# Side-chain swaps in a nanobody against ATP synthase subunit delta

The target was ATP synthase subunit delta from Eubacteriales.

Target sequence: MAELVSKRYASALFELAFEEQKHHKVQEELAFIRSCIEDEPSFFELLKSPLITADEKKDIISNIFRDRVCMEVLNFLYIIIDKGREAYIKDIVNEYILLVDSVQNKVDAVAITAVPMEKQDLLMLQANLSKSSGKNIQLQNQVDPTIIGGVLVKIGDKVIDGTIKNRLATMQEQLSKILV

Starting nanobody, numbered sequentially along the chain: QVQLVESGGGLVQPGGSLRLSCAASGSISNALLMGWYRQAPGKQRELVAHIYRGDQTEYADSVKGRFTISRDNAKNTVYLQMNSLKPEDTAVYYCNEIQLYPVRRPGLSVSEFVSWGQGTQVTVSS

Predicted complex (target, then binder):
Amino acid sequence: MAELVSKRYASALFELAFEEQKHHKVQEELAFIRSCIEDEPSFFELLKSPLITADEKKDIISNIFRDRVCMEVLNFLYIIIDKGREAYIKDIVNEYILLVDSVQNKVDAVAITAVPMEKQDLLMLQANLSKSSGKNIQLQNQVDPTIIGGVLVKIGDKVIDGTIKNRLATMQEQLSKILV
Amino acid sequence: QVQLVESGGGLVQPGGSLRLSCAASGSISNALLMGWYRQAPGKQRELVAHIYRGDQTEYADSVKGRFTISRDNAKNTVYLQMNSLKPEDTAVYYCNEIQLYPVRRPGLSVSEFVSWGQGTQVTVSS
Repeated sequence: MAELVSKRYASALFELAFEEQKHHKVQEELAFIRSCIEDEPSFFELLKSPLITADEKKDIISNIFRDRVCMEVLNFLYIIIDKGREAYIKDIVNEYILLVDSVQNKVDAVAITAVPMEKQDLLMLQANLSKSSGKNIQLQNQVDPTIIGGVLVKIGDKVIDGTIKNRLATMQEQLSKILV
Repeated sequence: QVQLVESGGGLVQPGGSLRLSCAASGSISNALLMGWYRQAPGKQRELVAHIYRGDQTEYADSVKGRFTISRDNAKNTVYLQMNSLKPEDTAVYYCNEIQLYPVRRPGLSVSEFVSWGQGTQVTVSS
């Protein structure tokens, strides 16, 4: 339940920020808010308290953040208060950061094989390439009957020649040279 | 900024009682919240109880029915009556005050809303 709420709020803010090309600026501002909550635990307890009215919470938030964050982030905090989701603030920030990371690290690639790859083999190769490269590899299979054994991974105009015989370490090295 | 000094901590057997006091150097009648927090070794500081400006109270689930927060505005003092004490209540107990209307200025930090005492040790051991 907490994960679902946090993903929903983070996604809504991310979509708005991404459309305006300010998703990195918003990430920095959210990280600042998280650090404030982490550095002063009673501040987080104040935000969660049912004894403090929404208007009082917004006044405090405004006093601290109005000149430190963009209007979109300030308004987002007000929405969190109005919806009673203050307890999720740290989780929302963490989910937002994951969204920025996933877009920033995305790399499209094609696995070229002589015959179609099994779906599980394609997913395993995608996972191994992603882990090895530190990027979010989105791998599609394309069949080219003219190749002689193995797997060719294409990224843009560049091709990494890999054989099925456990040459993943070699492909990882070549991939690192291409993705610099 | 109000200075806060806790007292009343000590060693007590399980099932026993203690009353903590938090004396403020100035008026507490207009503080947004007064509260008690506690921190056991190796743990994060956690909320125990709050008392709001209108004398409404809230408690952590772990202490409900056993602890009572109260205040005496004439003495500028907040109390925590702790009954039916358990070994897991062992911690340093801190009093705090949260202001509603801090002075605005560039670089205002969250800590400027909050005043903390130095803490008093409560140990529950047989």

All structures and binding effects reported here were predicted, and none came from measurement.

## Tyrosine 52 to leucine

In the presence of leucine instead of tyrosine 52, in CDR2, predicted binding to the target appeared diminished. The tyrosine had rested against target Leu51 and Ile52 and formed a hydrogen bond with target Glu56. Leucine kept the nonpolar contacts but could not make that bond, which suggested that the site rewarded a polar tip on a hydrophobic body.

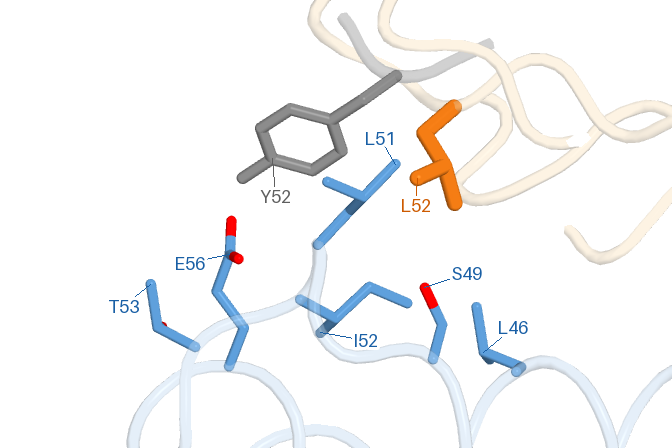
Tyrosine 52 (old, gray) to leucine (new, orange), with target residues in blue, including Leu51, Ile52 and Glu56. Dashes in these pictures mark polar contacts in a single prediction; the text counts only contacts that most of the models share.

## Leucine 32 to proline

Swapping leucine 32 to proline, in CDR1, gave a candidate expected to come out behind the parent if tested. Leucine had lain against target Ile52, whereas proline only grazed that residue and target Leu46. Binder Glu58 also lost its hydrogen bond to target Ser49. The short proline ring probably covered this hydrophobic surface less well.

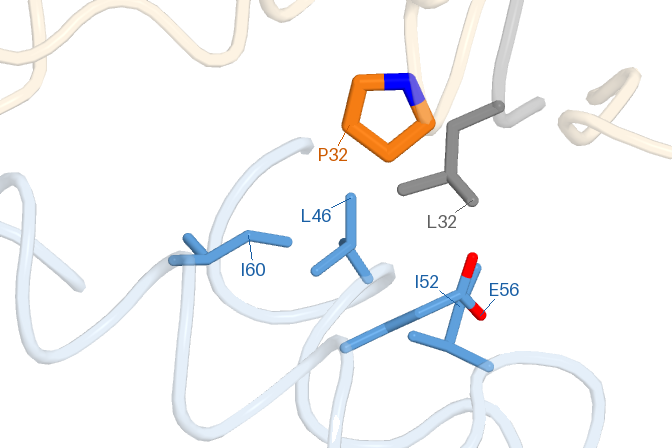
Leucine 32 to proline, with target Leu46, Ile52, Glu56 and Ile60.

## Glutamate 58 to aspartate and proline 102 to arginine

For the binder carrying glutamate 58 to aspartate in CDR2 and proline 102 to arginine in CDR3, the modelled association was favored over the parent's. The shorter aspartate gave up a hydrogen bond to target Ser49 and only brushed target Leu51, while position 102 had no lasting contact before or after.

The gains lay further along CDR3. Binder Val103 replaced Leu100 against target Ile60, and the backbones of Val103 and Arg104 formed hydrogen bonds with target Asn63. Removing the proline may have let the loop settle differently, but neither swap was tried alone. Both were carried forward in the new parent.

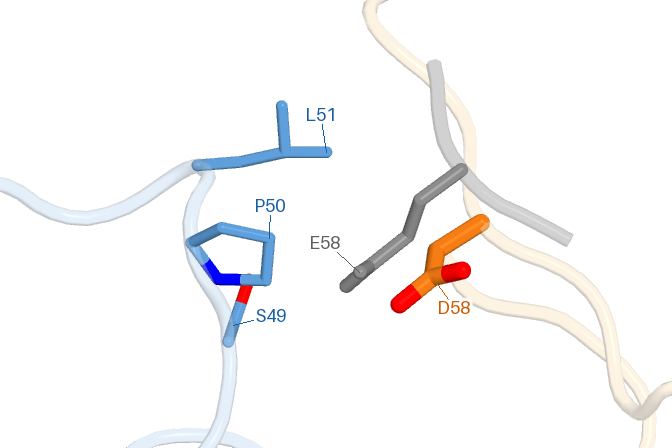
Glutamate 58 to aspartate, with target Ser49, Pro50 and Leu51.

## Threonine 57 to isoleucine

Against the parent, threonine 57 to isoleucine was predicted to lose on binding. Either side chain at this CDR2 position made only glancing contact with target Leu51. In CDR3, however, binder Leu100 displaced Val103 from target Ile60, and the bonds from Val103 and Arg104 to target Asn63 disappeared. That shift may have accounted for the loss, though the local contacts did not explain why it occurred.

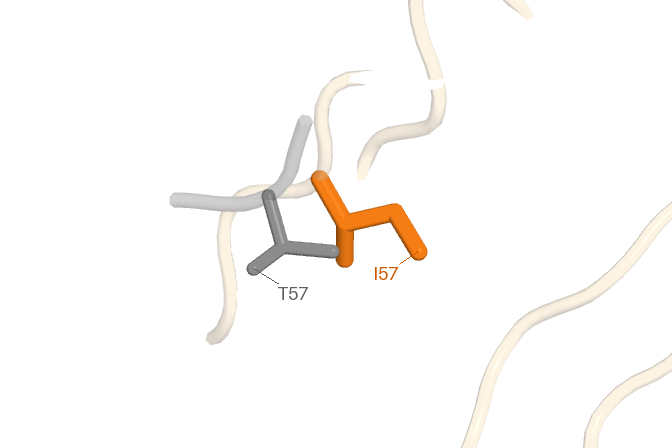
Threonine 57 to isoleucine, with no target residue close enough to be drawn.

## Arginine 105 to lysine

With arginine 105 swapped to lysine in CDR3, computed binding appeared diminished. The positive charge was preserved, and both residues lay at the very edge of contact with target Asn63. The contacts offered no explanation for the decline.

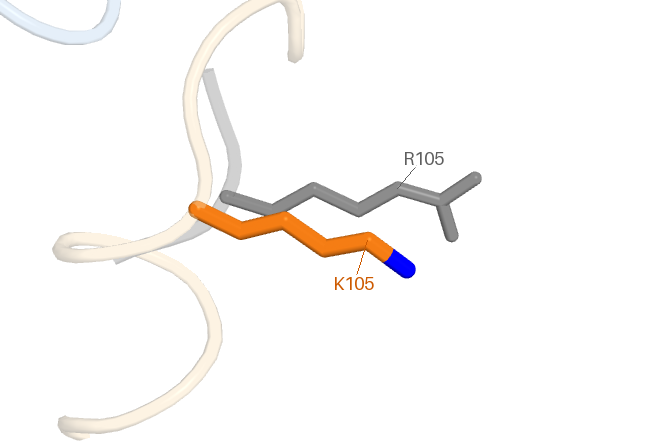
Arginine 105 to lysine, with no target residue near enough to be shown.

## Valine 103 to alanine and leucine 108 to lysine

A candidate combining valine 103 to alanine and leucine 108 to lysine, both in CDR3, was expected to fall behind the parent. Alanine kept neither valine's contact with target Ile60 nor its backbone bond to target Asn63, and lysine lost leucine's faint contact with target Ile64. Binder Leu100 returned to Ile60, Arg104 released Asn63, and Phe113 left target Phe43. Either a smaller side chain or a new charge beside this hydrophobic surface could have unseated the loop, and their effects could not be separated.

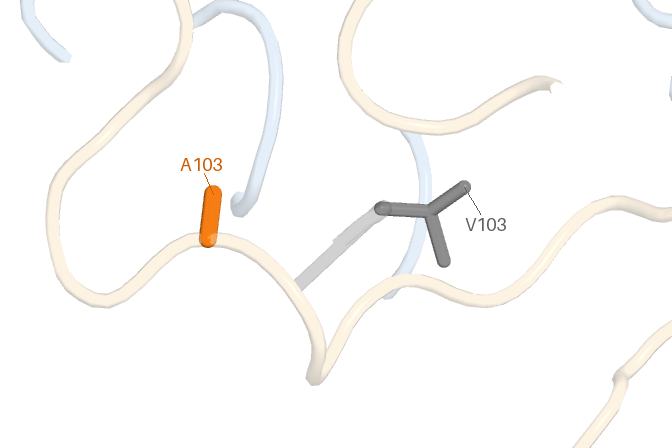
Valine 103 to alanine, with the old binder laid onto the new pose and no target residue close enough to be drawn.

## Isoleucine 98 to valine

For the binder carrying isoleucine 98 to valine, in CDR3, the predicted association was disfavored relative to the parent. Valine, a methylene group smaller, still met target Leu46. However, framework Leu47 lost target Glu45, and binder Val103 ceded target Ile60 to Leu100 and lost its bond to target Asn63. The extra bulk of isoleucine may have helped to support the surrounding interface.

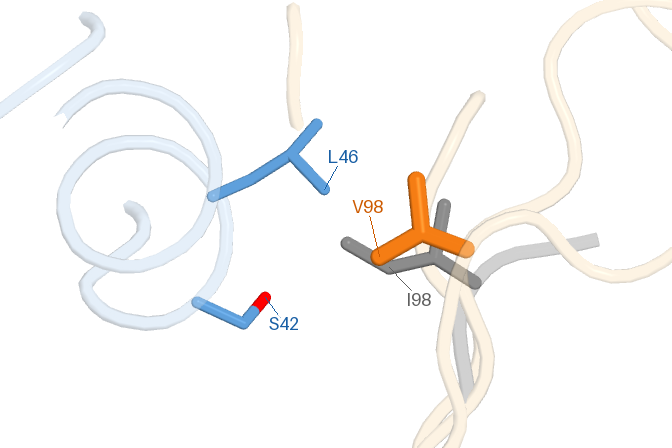
Isoleucine 98 to valine, with target Ser42 and Leu46.

## Valine 110 to asparagine

Against the parent, valine 110 to asparagine likely lost on binding, according to the prediction. This CDR3 valine had nestled among target Cys36, Glu40, Phe43 and Ile64. Asparagine stayed against Glu40 and formed a hydrogen bond to the Cys36 backbone, but no longer engaged Phe43 or Ile64. In a largely nonpolar pocket, the new bond apparently did not repay the lost hydrophobic contact.

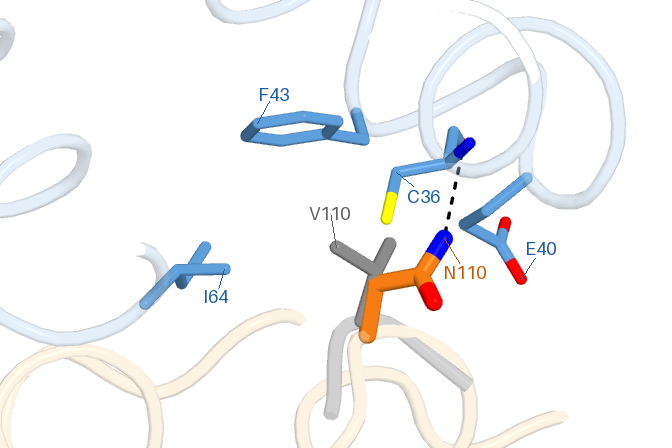
Valine 110 to asparagine, with target Cys36, Glu40, Phe43 and Ile64.

## Arginine 104 to leucine

In the presence of leucine instead of arginine 104, in CDR3, modelled binding appeared weaker. The hydrogen bond to target Asn63 came from the backbone and survived the swap, so the direct contacts did not explain the result. Arginine may have suited the acidic surroundings, which included target Asp59, although no salt bridge was seen.

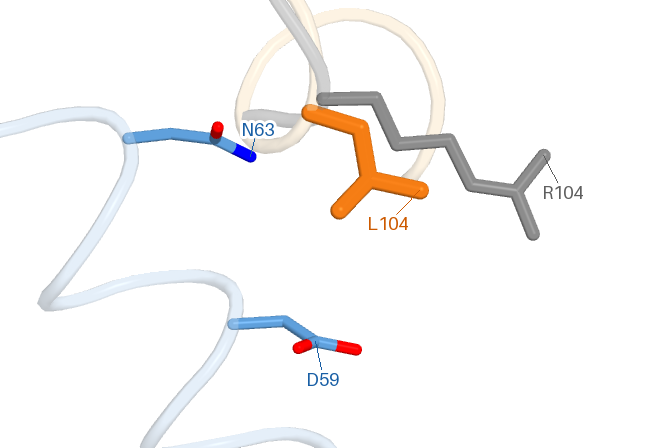
Arginine 104 to leucine, with target Asp59 and Asn63.

## Valine 110 to proline

If tested, valine 110 to proline was expected to come out ahead of the parent. Proline met the same target residues as valine, namely Cys36, Glu40, Phe43 and Ile64, while binder Leu33 lost its contact with target Leu46. The contacts therefore did not account for the gain. Proline is compact and nonpolar like valine but also restricts the backbone, and it may have held CDR3 in a shape suited to the pocket. This candidate became the parent.

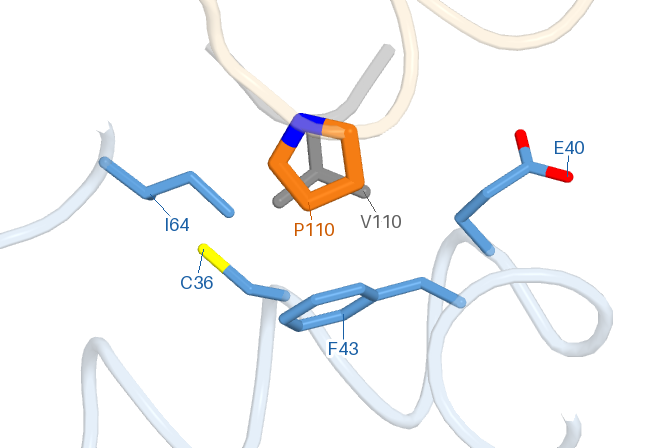
Valine 110 to proline, with target Cys36, Glu40, Phe43 and Ile64.

## Proline 110 to methionine

For the binder carrying proline 110 to methionine, the computed association was strongly disfavored relative to the parent. Methionine reached the same pocket residues, binder Leu33 regained target Leu46, and binder Ile98 settled against target Ser42 and Leu46. Yet Val103 left target Ile60, and both Val103 and Arg104 lost their bonds to target Asn63. A long, flexible side chain probably displaced the loop. Together with the asparagine result, this suggested that position 110 needed to be compact as well as nonpolar.

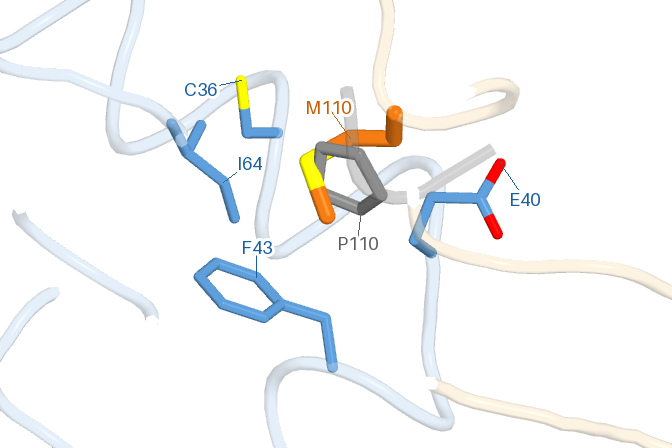
Proline 110 to methionine, with target Cys36, Glu40, Phe43 and Ile64.

## Serine 109 to leucine

Against the parent, serine 109 to leucine was predicted to win on binding. This CDR3 serine had scarcely reached target Arg68, whereas leucine lay against both Arg68 and target Phe32. An aromatic ring and the aliphatic stretch of an arginine are good partners for leucine, so the swap plausibly extended the hydrophobic patch around binder Pro110. Although binder Leu32 lost target Ile52, the candidate became the new parent.

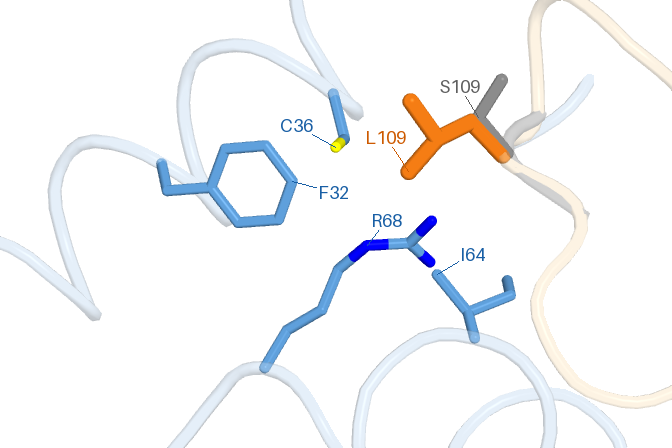
Serine 109 to leucine, with target Phe32, Cys36, Ile64 and Arg68.

## Threonine 57 to isoleucine and aspartate 58 to glutamate

In the presence of threonine 57 to isoleucine together with aspartate 58 to glutamate, predicted binding appeared essentially unaffected. Position 57 still only skimmed target Leu51. The longer glutamate restored the hydrogen bond to target Ser49 and sat against Ser49 and Leu51, where aspartate had merely grazed target Pro50 and Leu51. Binder Leu33 regained target Leu46, while binder Val114 lost target Ser42. These changes may have offset one another, and the parent was retained.

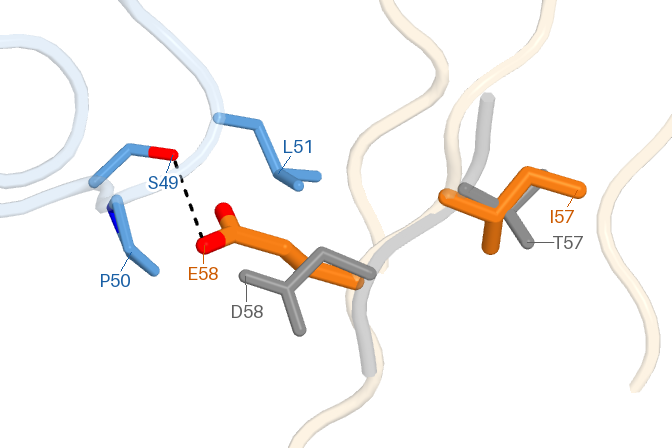
Aspartate 58 to glutamate and threonine 57 to isoleucine, with target Ser49, Pro50 and Leu51.

## Glycine 107 to serine and phenylalanine 113 to methionine

The candidate with glycine 107 to serine and phenylalanine 113 to methionine, both in CDR3, was expected to trail the parent. Serine preserved glycine's backbone bonds to target Asn63 and Arg68. Methionine kept phenylalanine's contact with target Ile64 but not with target Phe43.

Elsewhere, binder Leu32 and Trp116 gained nonpolar contact with target Ile52 and Glu40, respectively, but binder Asn96 and Val114 lost target Ser42, and Arg104 lost its bond to Asn63. The missing aromatic contact and the reduced backbone freedom at position 107 were both plausible causes, and neither was isolated.

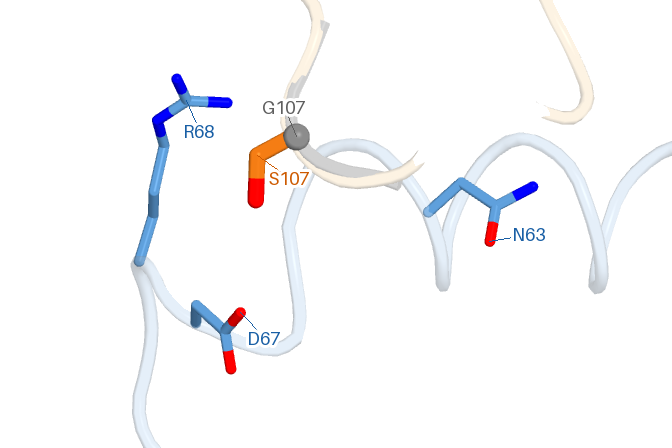
Glycine 107 to serine, with target Asn63, Asp67 and Arg68.

## Threonine 57 to isoleucine in the later parent

For the binder carrying only threonine 57 to isoleucine, the modelled association was on par with the parent, which was kept. Contact with target Leu51 remained marginal, and CDR3 did not shift as it had when this swap was first made. The earlier penalty thus seemed to depend on the surrounding sequence. Since the outcome was similar with or without glutamate 58, that residue's bond to target Ser49 apparently added little.

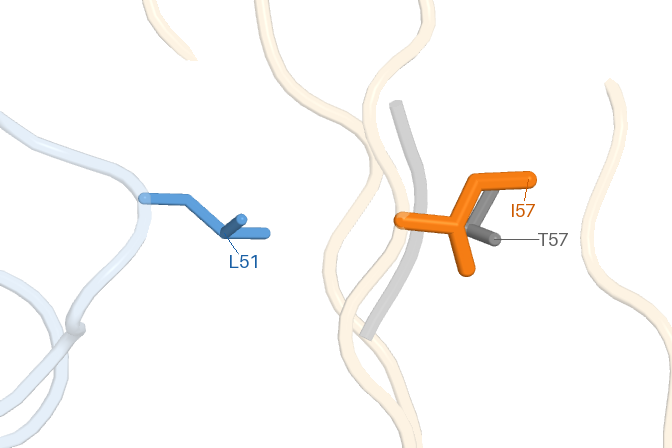
Threonine 57 to isoleucine, with target Leu51.

## The final design

The best design combined glutamate 58 to aspartate, proline 102 to arginine, serine 109 to leucine and valine 110 to proline. It was predicted to bind far better than the starting nanobody, and its interface was modelled with confidence.

Final sequence: QVQLVESGGGLVQPGGSLRLSCAASGSISNALLMGWYRQAPGKQRELVAHIYRGDQTDYADSVKGRFTISRDNAKNTVYLQMNSLKPEDTAVYYCNEIQLYRVRRPGLLPSEFVSWGQGTQVTVSS

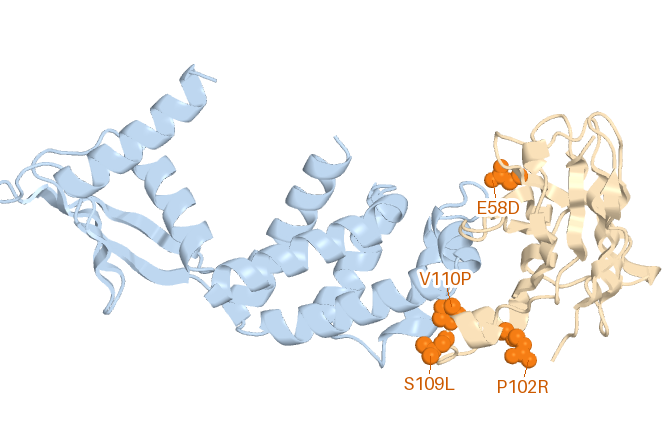
The whole final complex, with the target in pale blue, the binder in pale orange and the side chains that differ from the start as orange spheres.

## What the target wanted from a binder

The predictions favored a CDR3 that covered the target's hydrophobic helical surface. Binder position 110 needed a compact nonpolar residue, preferably proline, among target Cys36, Glu40, Phe43 and Ile64. Leucine at 109 extended the coverage to target Phe32 and Arg68. The best design also retained Phe113 against target Phe43 and Ile64, and Val103 against target Ile60, with the backbones of binder residues 103, 104 and 107 bonded to target Asn63.

Outside CDR3, the predictions favored leucine at 32 and tyrosine at 52, the latter lying against target Leu51 and Ile52 and finally bonding to Ser49. Binder Tyr37, Leu47, Asn96, Val114 and Trp116 covered target Glu40, Ser42 and Glu45, but were never varied.

The swaps to avoid, by these predictions, were a polar or long side chain at 110, leucine at 52, proline at 32, a smaller residue at 98, and the tried replacements of Arg104 and Arg105. More broadly, candidates that loosened the hold of CDR3 on target Asn63 fared worse, even when they gained contacts elsewhere.